# Editing a minibinder against an EVE domain-containing protein

Target, an EVE domain-containing protein from Planctomycetales (possibly one domain of it): MKTDPRYGYYPWWPEDGDDWLHPEDVAAARAMIPSARVFRRDGETGPFVVLHYGDVKIRAKRTLWQEVKSDGFNLGDWVEVLSRMQSNTPRTGVLCEMHWDETARGLRYQVQENERVIPNWFAADDLRHIEPPQVREFMRIEPQGDDDDWQL

Starting design, an 85-residue minibinder: GRRLTEEQLEERWRRLMEILERAKREGLSEEEFAEIVREEFGPALSDEFLAALYRFVMRNGQDDEVEEVFKKEFFRLLRRREEEQ

Every structure and outcome described here was computed rather than measured, so all statements about binding are predictions.

## Round 1: A52L, F56H, V69L

Together, A52L, F56H and V69L were inferior to the starting design by the score. On the binder's helix 3, Ala52 had rested against the target's Trp12, and Phe56 against its Leu64 and Gln66. Val69, on helix 4, had met target Trp12, Pro14 and Trp20. The edited binder could not be placed reliably, so its contacts offered no explanation, and the edits were dropped.

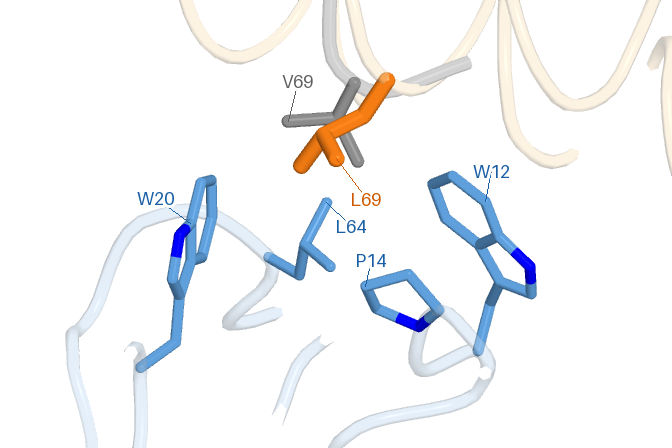
V69L near Trp12, Pro14, Trp20 and Leu64, with the old side chain gray, the new one orange and target residues blue. These views use one predicted model apiece and draw its polar contacts as dashes; some don't hold up in repeat predictions, and the text doesn't count them.

## Round 2: Q62W

Q62W proved superior by the score and became the working design. Neither glutamine nor tryptophan at this loop position touched the target consistently. Elsewhere, binder Phe49 gained contact with target Trp12, and binder Arg59 lost a hydrogen bond to target Tyr9. Any benefit was probably indirect.

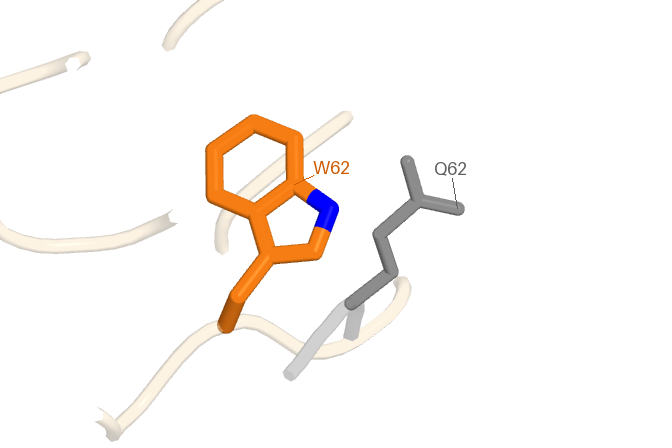
Q62W, with no target residue close enough to be drawn.

## Round 3: F49L

F49L left the score about level and was not kept. Leucine at this helix 3 position lay against the target's Trp12 just as phenylalanine had, suggesting that the contact did not require an aromatic ring.

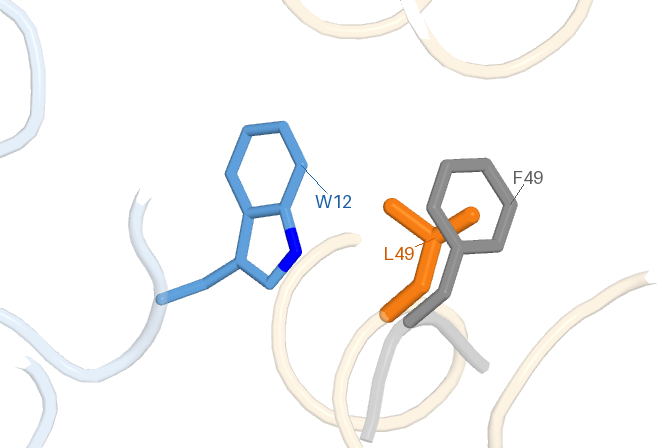
F49L beside target Trp12.

## Round 4: R59M

With R59M the score hardly moved, and the edit was set aside. Arg59, on helix 3, had formed a salt bridge with the target's Glu102 while sitting near its positively charged Arg105. Methionine made no lasting contact. Removing an attraction and a repulsion together may have balanced out.

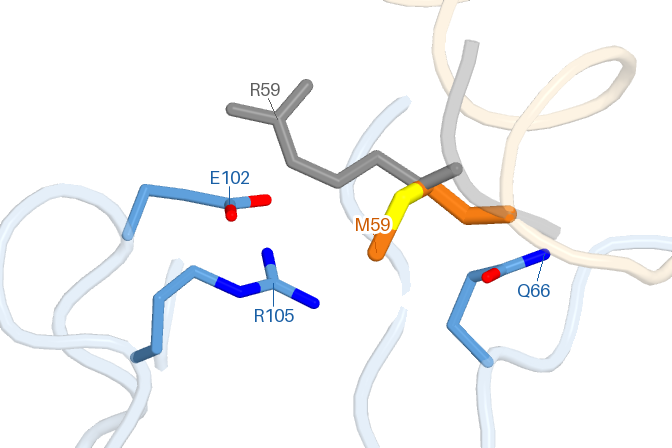
R59M with target Gln66, Glu102 and Arg105.

## Round 5: N60L

By the score, N60L was far superior, and it joined Q62W in the working design. Asn60, on helix 3, had made a backbone hydrogen bond with the target's Gln66, whereas leucine lay against that residue. A nonpolar side chain may have suited the spot because it could cover glutamine's methylene groups without needing polar partners of its own.

The interface also adjusted more widely. Binder Glu48 reached target Trp12, while binder Glu73 met target Pro14 and hydrogen-bonded to the Glu15 backbone. Binder Arg59 no longer sat near target Arg105, though close contacts from binder Arg55 to Glu102 and binder Phe56 to Gln66 were lost.

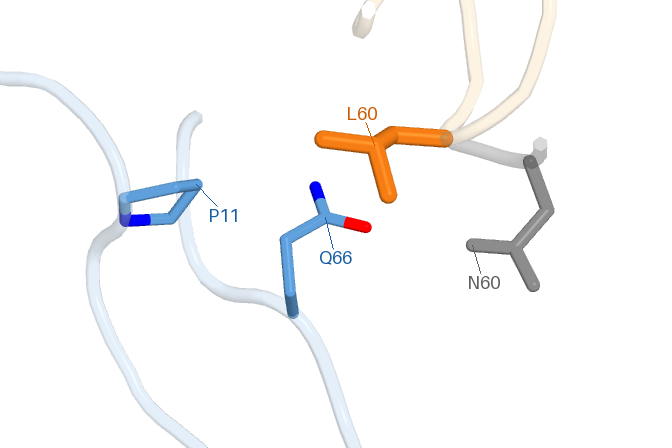
N60L beside target Pro11 and Gln66.

## Round 6: F70Y

F70Y came out far inferior by the score and was discarded. Both rings at this helix 4 position touched the target's Trp12, but tyrosine's hydroxyl may have been hard to accommodate in nonpolar surroundings. Binder Glu73 lost contact with target Pro14 and approached the similarly charged Asp16. The salt bridge from binder Arg55 to target Glu102 also disappeared, as did the contact from binder Glu48 to Trp12.

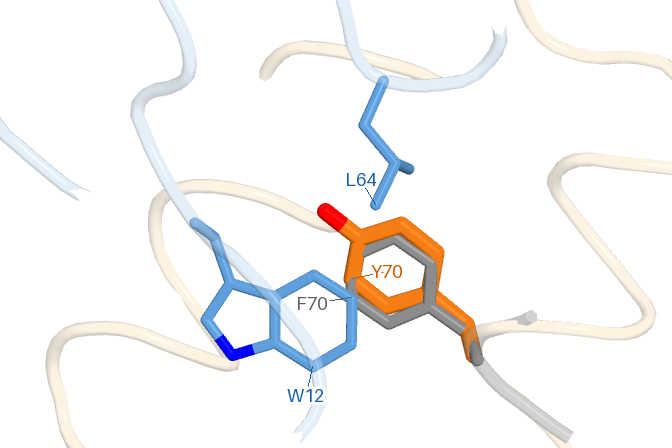
F70Y with target Trp12 and Leu64.

## Round 7: E48S, R59T, R76H

The combination of E48S, R59T and R76H was superior by the score, and all three were carried forward. On helix 3, Ser48 only grazed the target's Trp12, which glutamate had leaned against, and Thr59 gave up the salt bridge to target Glu102. On helix 4, His76 stayed against target Glu15 and Asp16, replacing arginine's salt bridge to Glu15 with a hydrogen bond.

Binder Val69 also gained contact with target Thr63 and Leu64, and binder Glu73 with Glu15. A closer fit of helix 4 may have outweighed the lost charge pairs, but no single edit could be credited.

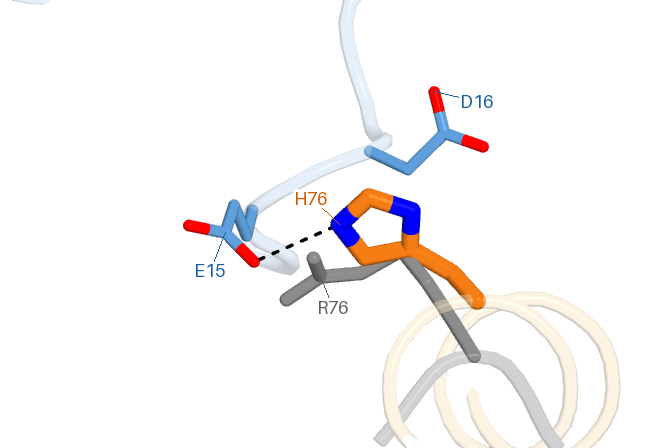
R76H beside target Glu15 and Asp16.

## Round 8: L60G, K72N, L77F

L60G, K72N and L77F gave a design far inferior by the score, and none was retained. Binder Leu60 had covered the target's Gln66. On helix 4, Lys72 had paired with target Asp19 and lain against Trp20, while Leu77 had only brushed Glu15. No dependable binding arrangement emerged afterward. Glycine's lack of a side chain, its tendency to loosen helices and the loss of lysine's charge were all possible causes.

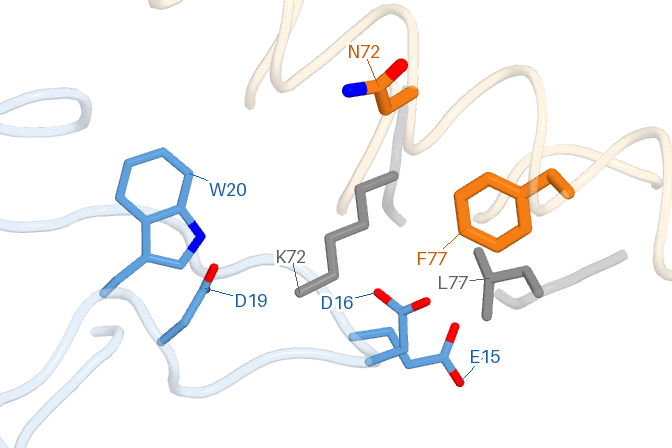
K72N and L77F with target Glu15, Asp16, Asp19 and Trp20.

## Round 9: V66S, E73N, L77W

The score rated V66S, E73N and L77W, all on helix 4, far inferior to the working design, which stayed as it was. Ser66 only skimmed the target's Thr63 and Leu64, whereas valine had sat against Thr63. Asn73 still met target Trp12 and Pro14 and hydrogen-bonded to Asp16, but lost glutamate's contacts with Glu15.

Trp77 pressed against target Glu15, while binder His76 lost its hydrogen bond and Arg80 its salt bridge to that residue. The large ring may have displaced these partners, although the edits were not separated here.

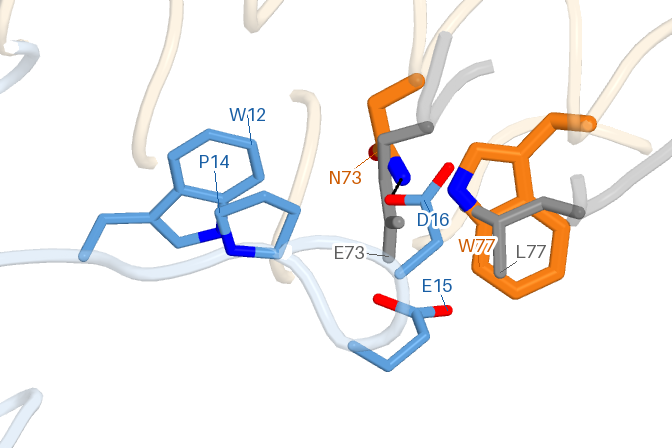
E73N and L77W with target Trp12, Pro14, Glu15 and Asp16.

## Round 10: E65S

E65S was comparable by the score and was not adopted. By now Glu65, on helix 4, made only glancing contact with the target's Thr63, and serine did the same. There seemed to be little here to lose.

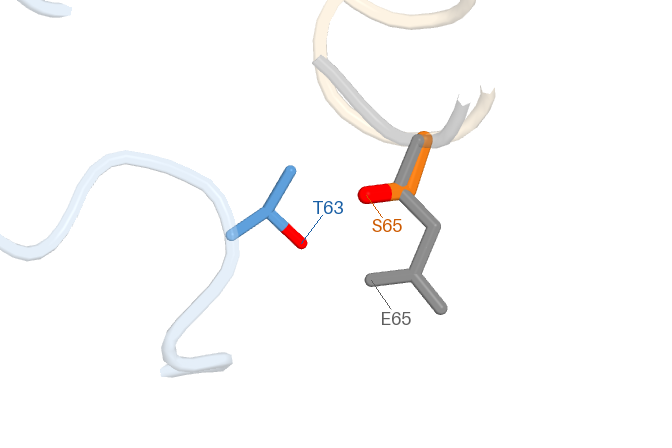
E65S near target Thr63.

## Round 11: L60R, E65Q, R80K

Taken together, L60R, E65Q and R80K roughly tied with the working design by the score and were not kept. Arg60 preserved leucine's contact with the target's Gln66, reached Pro11, hydrogen-bonded to Tyr9 and formed a salt bridge with Glu102. Binder Arg55 lost its own bridge to Glu102, so the charge pair was effectively handed over. Arginine's long hydrocarbon stem may have stood in for leucine.

On helix 4, Gln65 remained marginal to target Thr63, and Lys80 maintained arginine's salt bridge to target Glu15.

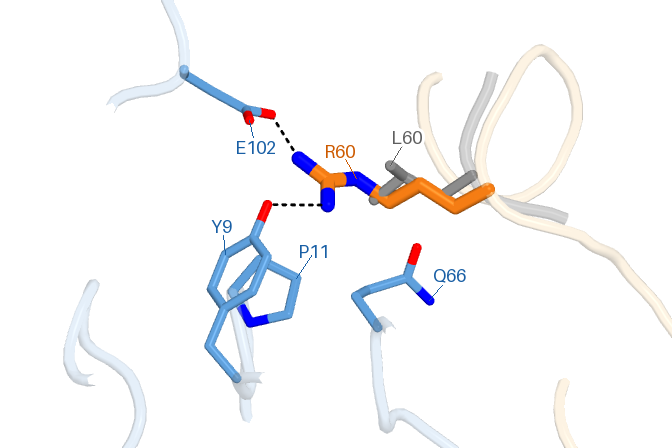
L60R with target Tyr9, Pro11, Gln66 and Glu102.

## Round 12: K72R

K72R made no clear difference to the score, so lysine stayed. Arginine kept the salt bridge to the target's Asp19 and the contact with Trp20, and added a salt bridge and a backbone hydrogen bond to Asp16. Binder Val66 lost contact with target Thr63. Either long, positive side chain appeared to suit this acidic loop.

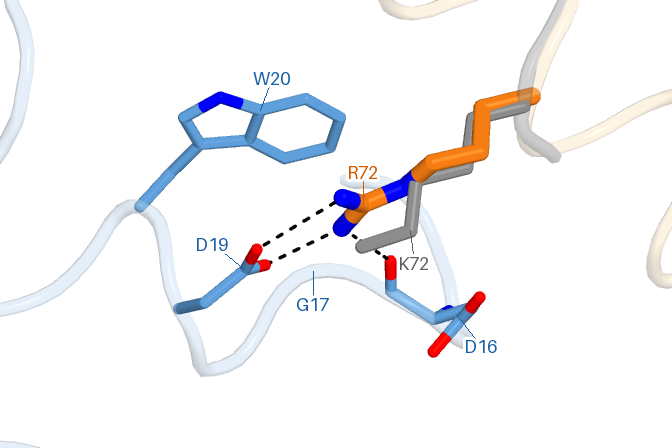
K72R with target Asp16, Gly17, Asp19 and Trp20.

## Round 13: V66Y, V69I, F70H

With V66Y, V69I and F70H, the design was far inferior by the score and was rejected. All three helix 4 positions changed partners. Tyr66 left the target's Thr63 and just reached its Arg6. Ile69 kept target Thr63 and Leu64 but exchanged Pro14 and Trp20 for Arg62, and His70 met target Leu64 instead of Trp12.

Binder Lys72 also lost target Trp20, and binder Phe56 lost Pro11. The helix appeared to have slid away from the target's tryptophans, though the responsible edit could not be identified.

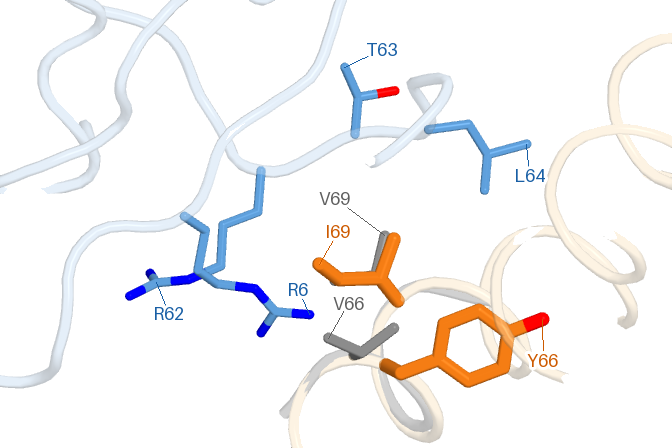
V69I and V66Y with target Arg6, Arg62, Thr63 and Leu64, the old binder laid onto the new pose.

## Round 14: E73N

On its own, E73N was about equal by the score and was not taken up. Asparagine held the contacts with the target's Trp12 and Pro14 and hydrogen-bonded to Asp16. It gave up glutamate's contacts with target Glu15, including a backbone hydrogen bond, but also removed the repulsion between the two acids. This apparent trade-off suggested that the large drop in round 9 involved V66S, L77W or the combination.

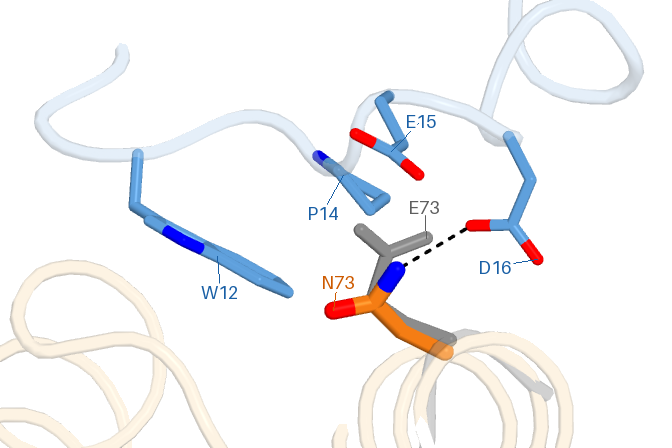
E73N with target Trp12, Pro14, Glu15 and Asp16.

## Round 15: V69W

V69W was far inferior by the score, and valine remained. It had nestled among the target's Pro14, Trp20, Thr63 and Leu64. Tryptophan kept Trp20 and Thr63 and reached Lys61, but lost Pro14 and Leu64, while binder Glu65 replaced Val66 against Thr63. The ring was probably too large for the hollow that valine filled.

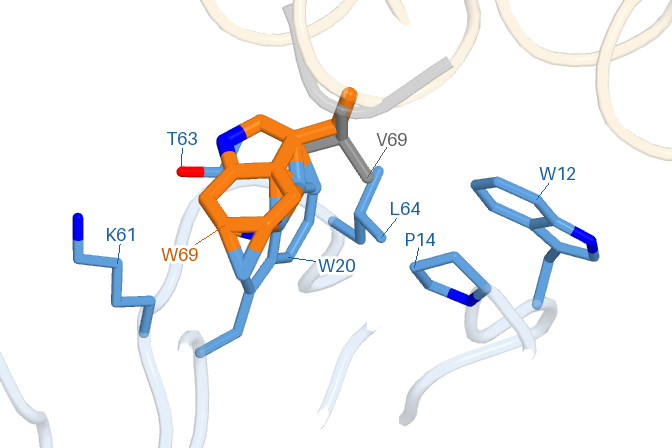
V69W with target Trp12, Pro14, Trp20, Lys61, Thr63 and Leu64.

## Round 16: E82A

The score was essentially unchanged by E82A, which was not carried forward. Neither residue, near the end of helix 4, engaged the target consistently. Binder Leu60 gained contact with target Pro11, to no evident benefit.

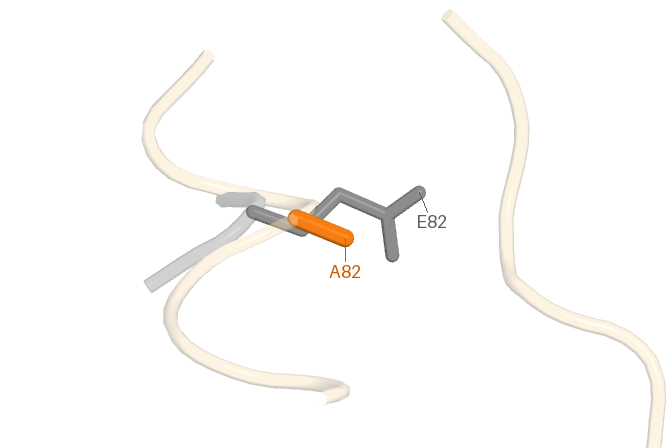
E82A, with no target residue near enough to be shown.

## Round 17: F70L

F70L was inferior by the score and was dropped. Leucine still touched the target's Trp12, but binder Phe56 lost target Pro11 and binder Val66 lost target Thr63. Considered alongside F70Y, this suggested a site fitted to phenylalanine, with leucine lacking its broad, flat face and tyrosine adding an unwelcome polar tip.

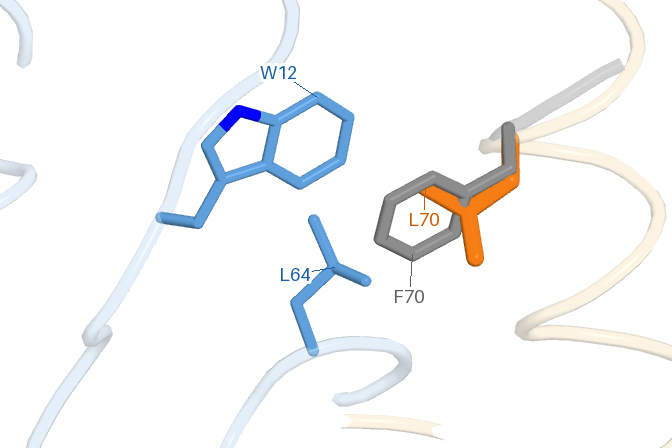
F70L with target Trp12 and Leu64.

## Round 18: R55K

R55K was on a par with the working design by the score, and arginine was retained. Lysine formed the same salt bridge from helix 3 to the target's Glu102, so either positive group seemed adequate.

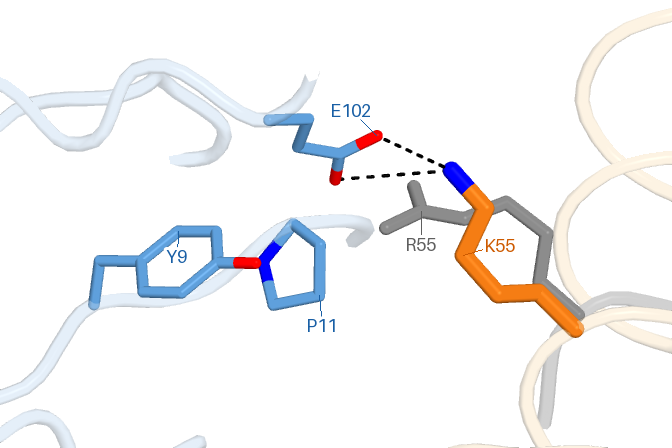
R55K with target Tyr9, Pro11 and Glu102.

## Round 19: A52H

A52H left the score much as it was and was not adopted. Histidine kept alanine's contact with the target's Trp12, and both touched Pro11 and hydrogen-bonded to its backbone. The loss of binder Arg55's salt bridge to target Glu102 may have offset these additions. The position evidently had room for more than alanine.

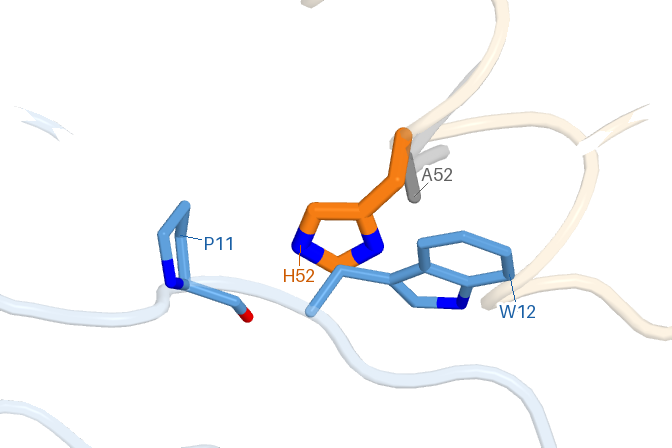
A52H beside target Pro11 and Trp12.

## The final design

The best design overall came from round 7 and carried E48S, R59T, N60L, Q62W and R76H. It was far superior to the starting design by the score, and its interface was predicted with confidence.

Final sequence: GRRLTEEQLEERWRRLMEILERAKREGLSEEEFAEIVREEFGPALSDSFLAALYRFVMTLGWDDEVEEVFKKEFFHLLRRREEEQ

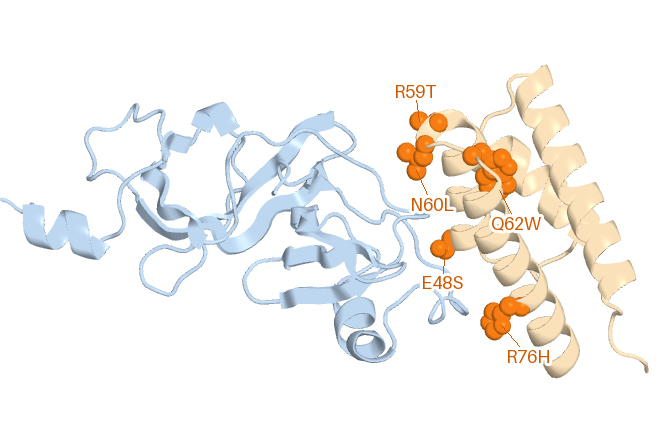
The final complex, with the target pale blue, the binder pale orange and side chains that differ from the start as orange spheres.

## What this target wants from a binder

The predictions favored a closely fitted nonpolar center, presented by helices 3 and 4 to the target's loops. Binder position 69 was best served by a compact valine among target Pro14, Trp20, Thr63 and Leu64, and position 70 by phenylalanine against target Trp12. At binder position 60, leucine against target Gln66 gave the largest predicted gain, and arginine was tolerated alongside other edits. Binder Ala52 on Trp12, Phe56 on Pro11 and Leu64, and Val66 on Thr63 completed this surface, though the last two were never edited alone.

Around that center, the models placed polar and positive binder groups against the target's acids: arginine or lysine at 55 for Glu102, at 72 for Asp19 and at 80 for Glu15, with His76 beside Glu15 and Asp16. Binder position 73 accepted glutamate or asparagine, each touching target Trp12 and Pro14 while hydrogen-bonding to the loop. Adding further salt bridges or hydrogen bonds did not reliably help. Binder Trp62 was favored despite having no consistent target contact.

The predictions argued against tryptophan at binder position 69 and tyrosine or leucine at 70. Glycine at 60, serine or tyrosine at 66 and large aromatics at 77 also called for caution, although they appeared only in inferior combinations and could not be blamed individually.